The binder covers a mixed patch on an EVE domain-containing protein from Thermotogae. A largely nonpolar helical stretch and the loop leading into it offer a surface to pack against, while lysines and arginines add positive charge to the site.

Target sequence: MRIAKSRSWEAFRTGREHGVWGCNRKRYGNWKPGERLVFFIENNGVAICEITGEQFESDEIIWEDNLFPNRIKFSCSNVLEGKSGAELQASIKKILREGYGPTYGTLILFGTEIPEELEKKIEELI

The starting design is a 66-residue minibinder: NIFTKEQLQPVRDFQKERFGVDSINDATPEQIQETLQWVYDEMPYDKNDPEDRKDALEVLRDLKAQ

The two are predicted to dock like this:
Amino acid sequence: MRIAKSRSWEAFRTGREHGVWGCNRKRYGNWKPGERLVFFIENNGVAICEITGEQFESDEIIWEDNLFPNRIKFSCSNVLEGKSGAELQASIKKILREGYGPTYGTLILFGTEIPEELEKKIEELI
Amino acid sequence: NIFTKEQLQPVRDFQKERFGVDSINDATPEQIQETLQWVYDEMPYDKNDPEDRKDALEVLRDLKAQ
């Protein structure tokens, strides 16, 4: 399981329409097809997704404000908005804080694989 | 310090890219506040959770200790 952040719903929806997500950092190098991908979208959204391809580089313009040339392919089975999205996002963060500790944000920032025990707890919620 | 230097490198990269500063100790109060907002947005700690607010502030404290 991997967790990614989108700062905006618009950026998330644009990426989903193209079936790709992107960043400026070398983040996806060991991400594998079939892994769970969970998005935090702003502070009120959660997308339940799967990685569908290995990391690649692209100069295709997808987002208006940045190229984000390091890409991963994904598809989503569920997207939660509003109150339920906000509550699920907060519940997942609580699992990460309680099980990983105060530096849990680095798991998301670096795209690190979620520890298996925490992944199991998160899967029970989603 | 609970964060390593390597773990905080993306925060320093943000500050250099956004403000042209190499250290948080050279940042204005406004630039520090924008750095804290970035921490809430990108790591992403929940600013509505008291424990996450503590950790977001620890990012700034550990940056200052470098």

Each candidate makes one mutation in the parent, meaning the best design so far. All structures and binding changes here are computed predictions, not laboratory measurements.

## Phenylalanine at position 43

Can I order M43F without worrying about losing binding? No, predicted binding drops sharply. Met43, in the binder's second helix, rests against the target's Gly105 and Leu109. Phenylalanine keeps both and adds Thr106, but other contacts disappear, including binder Asp41's backbone hydrogen bond to target Lys5. The rigid ring may fit only at its neighbours' expense.

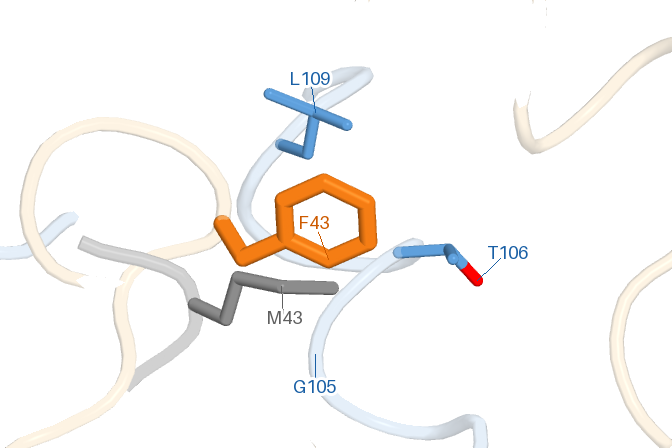
M43F, with the old side chain in gray, the new one in orange, and target Gly105, Thr106 and Leu109 in blue. Here and below, any dashes link polar atoms that lie close in one sampled model; the text counts only contacts that most of the models share.

## Tyrosine at position 3

Does F3Y compromise binding? Yes, binding is expected to weaken. Phe3 sits in the binder's opening loop against the target's Thr103 and Thr106. Tyrosine adds a hydroxyl to the ring and meets the same threonines, so the contacts don't explain the loss.

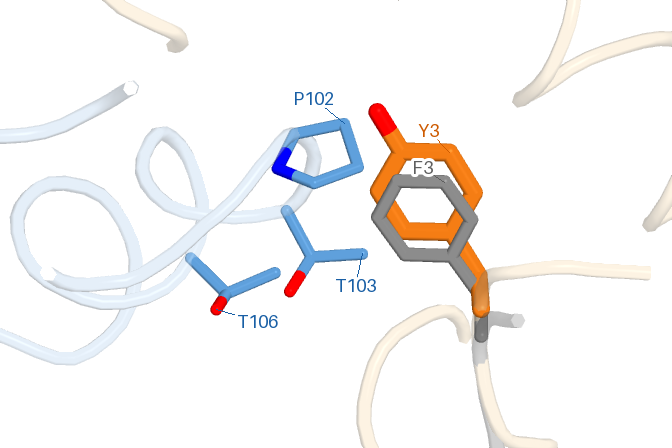
F3Y beside target Pro102, Thr103 and Thr106.

## Asparagine at position 2

If I2N were adopted, would it be worth keeping? No, modelled binding declines steeply. Ile2, in the same loop, lies against the target's Pro102 and Thr103, which asparagine only grazes. A polar amide is probably a poor replacement for a hydrocarbon next to the proline ring.

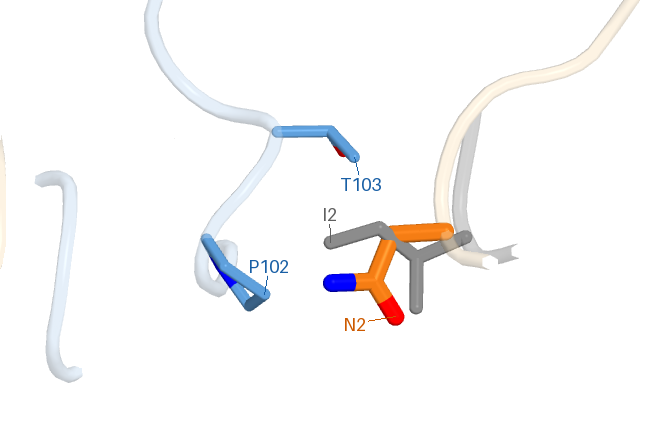
I2N with target Pro102 and Thr103.

## Valine at position 42

Does E42V undermine what the parent already does well? Yes, predicted binding is far weaker. Glu42, in the binder's second helix, lies along the target's Arg7 and forms a salt bridge with it. Valine, short and uncharged, touches target Leu109 instead, apparently too little to replace a long acidic side chain.

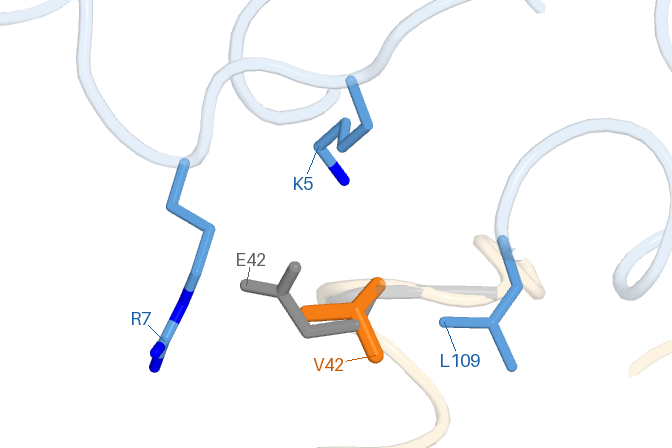
E42V with target Lys5, Arg7 and Leu109.

## Leucine at position 51

Is E51L safe to order? No, binding is expected to fall a long way. Glu51, in the binder's third helix, holds target Arg97 through packing, a salt bridge and a backbone hydrogen bond. Leucine keeps only the packing, and binder Pro10 also loses touch with target Arg25. The missing polar interactions are the likely cost.

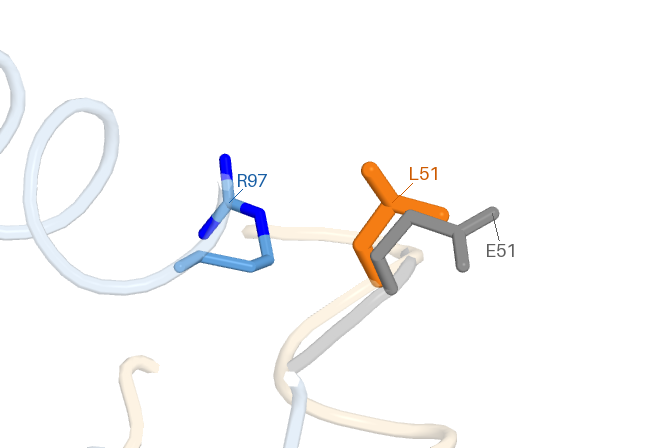
E51L next to target Arg97.

## Tryptophan at position 52

Does D52W compromise binding? Yes, severely, according to the prediction. Asp52, also in the third helix, forms a salt bridge with target Arg97 and both touches and hydrogen-bonds to target Tyr104. The candidate cannot be placed reliably on the target, so its contacts are unknown. Plausibly, a bulky neutral ring cannot stand in for a compact carboxylate.

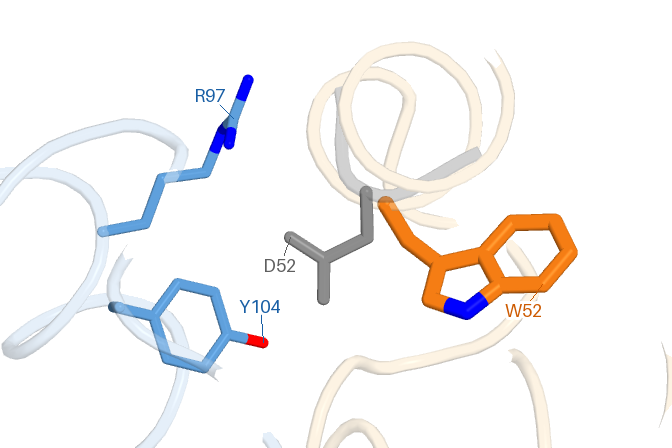
D52W laid onto the parent's pose, with target Arg97 and Tyr104.

## Leucine at position 55

Would D55L be worth keeping? Yes, predicted binding improves. Asp55, further along the third helix, pairs with the charge of target Arg97 and touches Pro102. Leucine gives up the salt bridge but nestles against both residues, perhaps suiting the proline ring and the arginine's hydrocarbon stem better. Elsewhere, binder Trp38 gains contact with target Leu109, while binder Ile2 loses target Thr103. This candidate becomes the parent.

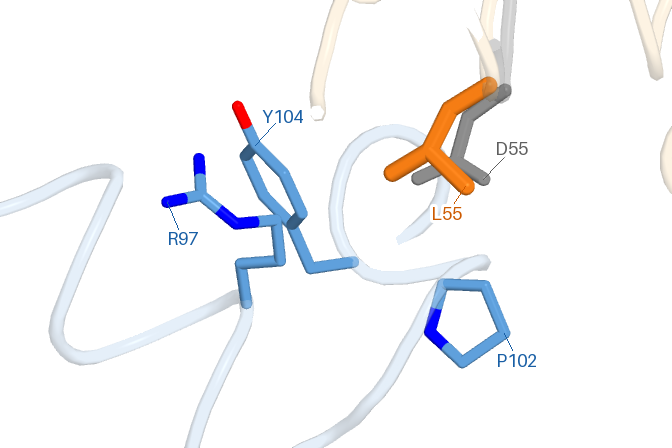
D55L with target Arg97, Pro102 and Tyr104.

## Asparagine at position 7

Does Q7N undermine the new parent? Yes, computed binding is much poorer. Gln7, in the binder's first helix, leans on target Thr106. Asparagine, one carbon shorter, only brushes target Phe110. The binder shifts, and its Tyr45 loses a hydrogen bond to the backbone of target Gly105, suggesting that glutamine's reach helps seat it.

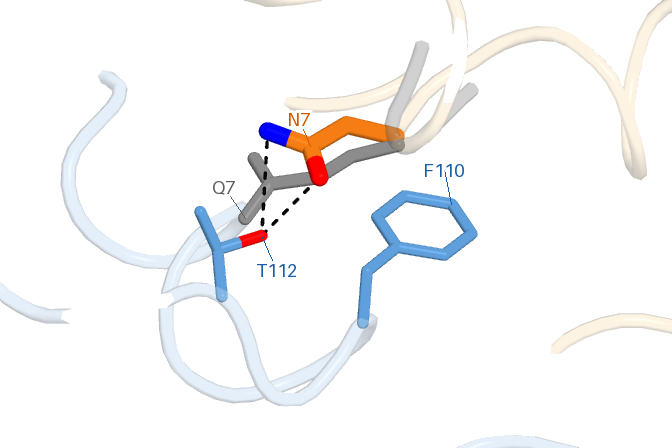
Q7N near target Phe110 and Thr112, with the parent laid onto the new pose.

## Phenylalanine at position 43, with Leu55

Can I order M43F without losing binding now that D55L is in place? No, the predicted drop is again large. In this parent Met43 touches target Leu109, and phenylalanine adds Gly105. However, binder Trp38 comes off Leu109, and the hydrogen bonds from binder Pro44 and Tyr45 to target Lys93 and Gly105 are lost. Once more, the ring seems to unsettle its surroundings.

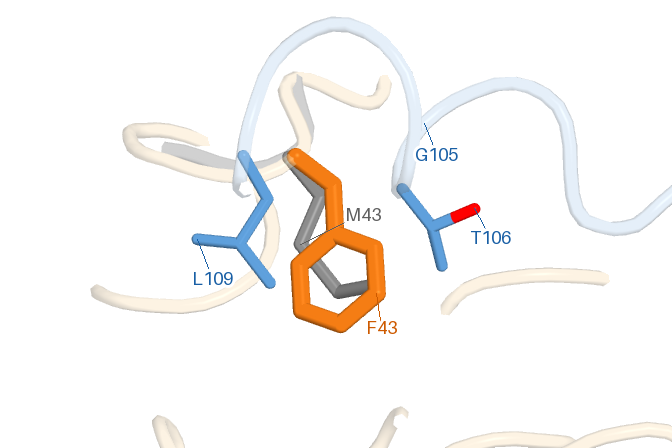
M43F in the D55L background, with target Gly105, Thr106 and Leu109.

## Aspartate at position 42

Does E42D compromise binding? Yes, modelled binding falls heavily. The binder's Glu42 only skims target Arg7 and Leu109 in this parent, yet shortening it leaves no dependable bound structure. Such faint contacts don't explain the result, though negative charge alone appears insufficient here.

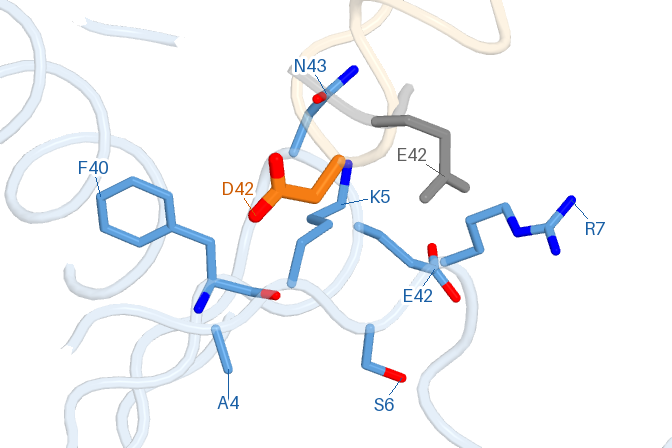
E42D laid onto the parent's pose, near target residues including Lys5, Arg7 and Phe40.

## Leucine at position 46

If D46L were adopted, would it earn its place? No, binding is expected to decline greatly. Asp46 lies in the loop between the binder's second and third helices, just within reach of target Ala90, Lys93 and Tyr104. With leucine, the binder's placement becomes uncertain. Aspartate might support the loop's shape, but its slight contacts offer no clear answer.

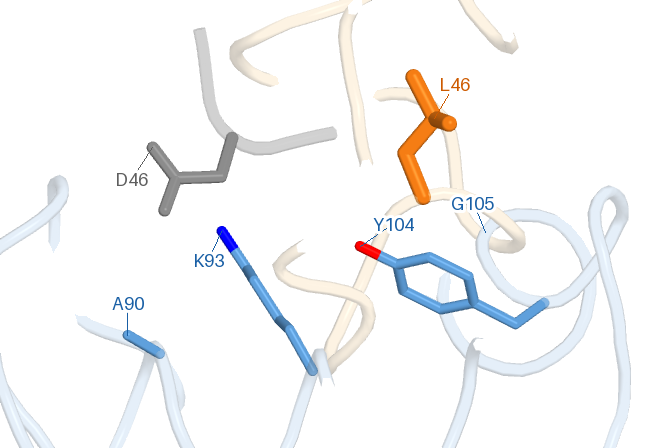
D46L laid onto the parent's pose, with target Ala90, Lys93, Tyr104 and Gly105.

## Glutamate at position 46

Does D46E undermine what the parent does well? Yes, predicted binding is far worse. Glutamate reaches target Asn43 and forms a salt bridge with Lys5, while binder Asp41 and Glu42 gain bridges to target Arg7 and Arg27. Against that, Asp41 loses its backbone hydrogen bond to Lys5, and binder Glu51 and Leu55 stop packing against target Arg97. The new charge pairs may be displacing more valuable contacts.

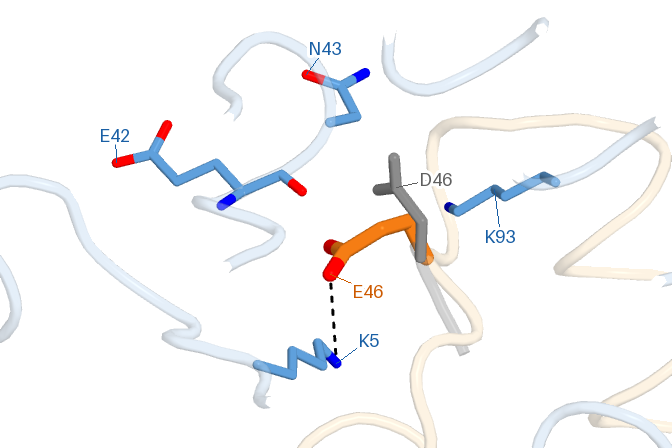
D46E with target Lys5, Glu42, Asn43 and Lys93, the parent laid onto the new pose.

## Aspartate at position 43

Can I order M43D without worrying about binding? No, the prediction is a steep loss. The parent's Met43 meets target Leu109, whereas the aspartate candidate has no trustworthy placement. Burying a charge against this nonpolar surface is probably costly. Together with M43F, this points to a need for a side chain that is both hydrophobic and flexible.

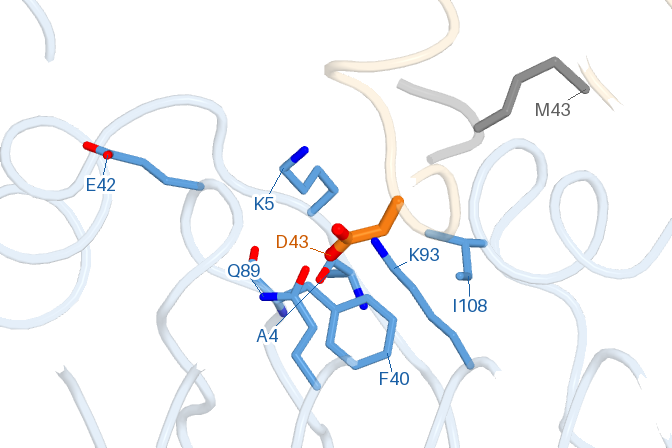
M43D laid onto the parent's pose, near target residues including Lys5, Phe40, Lys93 and Ile108.

## Methionine at position 10

Does P10M compromise binding? Yes, computed binding suffers badly. Pro10, in the binder's first helix, tucks against target Arg25, Leu109 and Phe110. With methionine the bound arrangement is too uncertain to read. Both residues are nonpolar, so proline's compact shape or its restraint on the backbone may be what counts.

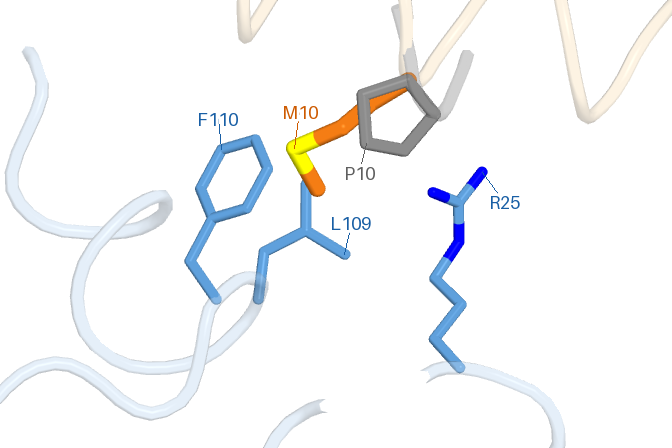
P10M laid onto the parent's pose, with target Arg25, Leu109 and Phe110.

## Valine at position 2

Would I2V be worth adopting? Yes, modelled binding improves with it. Isoleucine and valine both rest on target Pro102 from the binder's opening loop, so the contacts leave the gain unexplained. Unlike asparagine, valine does preserve a branched hydrocarbon beside the proline. The parent now carries I2V/D55L.

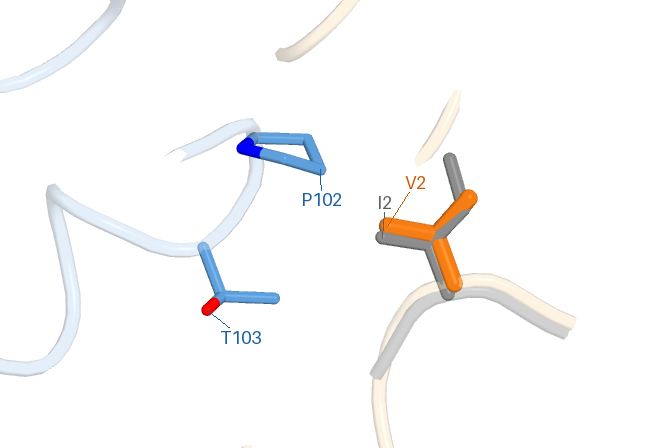
I2V beside target Pro102 and Thr103.

## Glycine at position 44

Does P44G undermine the parent's hold on the target? No, it is predicted to build on it. Pro44, just after the binder's second helix, touches target Lys5, Phe40 and Ile108 and makes a backbone hydrogen bond to Lys93. Glycine keeps only that bond.

Its neighbours rearrange: binder Tyr40 replaces Asp41 as the backbone partner of target Lys5, binder Glu42 leaves target Arg7 for a salt bridge with Arg27, and binder Met43 regains target Gly105. A freer backbone may let this segment settle more comfortably. P44G joins the parent.

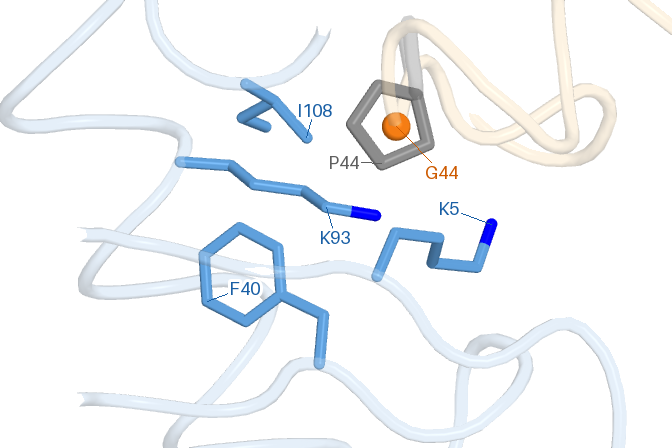
P44G with target Lys5, Phe40, Lys93 and Ile108.

## Tyrosine at position 10

Can I order P10Y without losing binding? No, binding is expected to drop. In this parent, Pro10 in the first helix contacts target Leu109 and Phe110. Tyrosine keeps both and adds Arg25, and binder Met43 gains target Thr106. These additions don't account for a loss, but as with methionine, giving up proline's small, constrained ring may be the price.

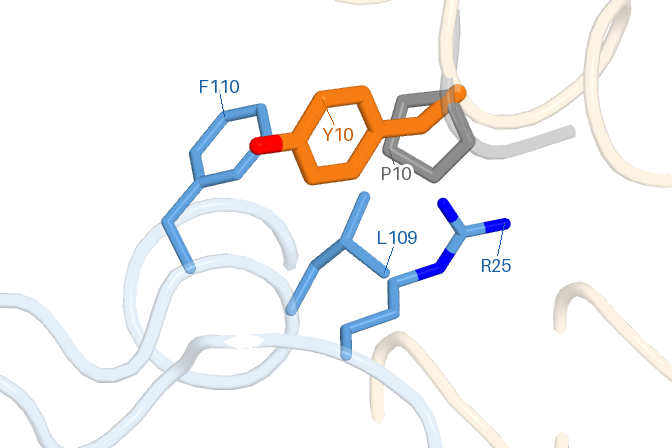
P10Y with target Arg25, Leu109 and Phe110.

## What this target wants

The best design overall is I2V/P44G/D55L. Its interface is modelled with confidence, and its predicted binding is far better than the starting design's.

Final sequence: NVFTKEQLQPVRDFQKERFGVDSINDATPEQIQETLQWVYDEMGYDKNDPEDRKLALEVLRDLKAQ

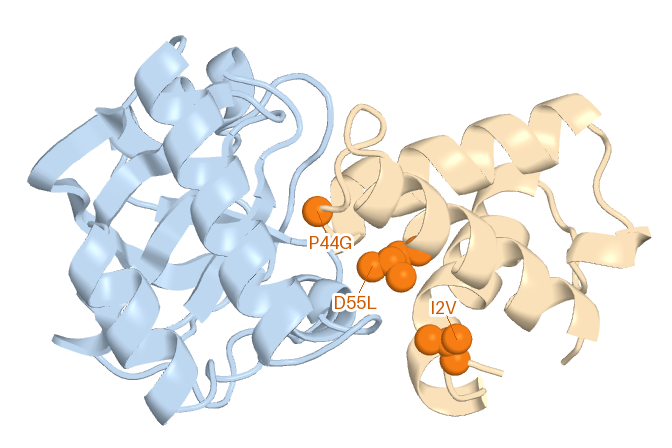
The final complex, with the target in pale blue, the binder in pale orange and the side chains changed by I2V/P44G/D55L as orange spheres.

Along the target's stretch from Pro102 to Phe110, the predictions favor closely fitted, mostly nonpolar side chains. The binder sets a small branched Val2 on Pro102, an aromatic Phe3 and a long polar Gln7 on Thr106, and a compact Pro10, an aromatic Trp38 and a flexible Met43 on Leu109. Its Tyr45, never mutated here, hydrogen-bonds to the target backbone at Pro102 and Gly105.

Around target Arg97, they favor a mixture: acids at binder positions 51 and 52, joined by Asp49 in the final model, and a hydrophobic leucine at 55. Toward target Lys5, Arg27 and Lys93, they favor glutamate at binder position 42, glycine at 44 and aspartate at 46, with backbone hydrogen bonds to both lysines.

The predictions argue against a polar residue at binder position 2, an added hydroxyl at 3, a ring or a negative charge at 43, larger residues at 10, 46 or 52, shorter ones at 7 or 42, and removing the charge at 51. Extra contacts are an unreliable guide on this surface, so judge each mutation by what happens across the whole modelled interface.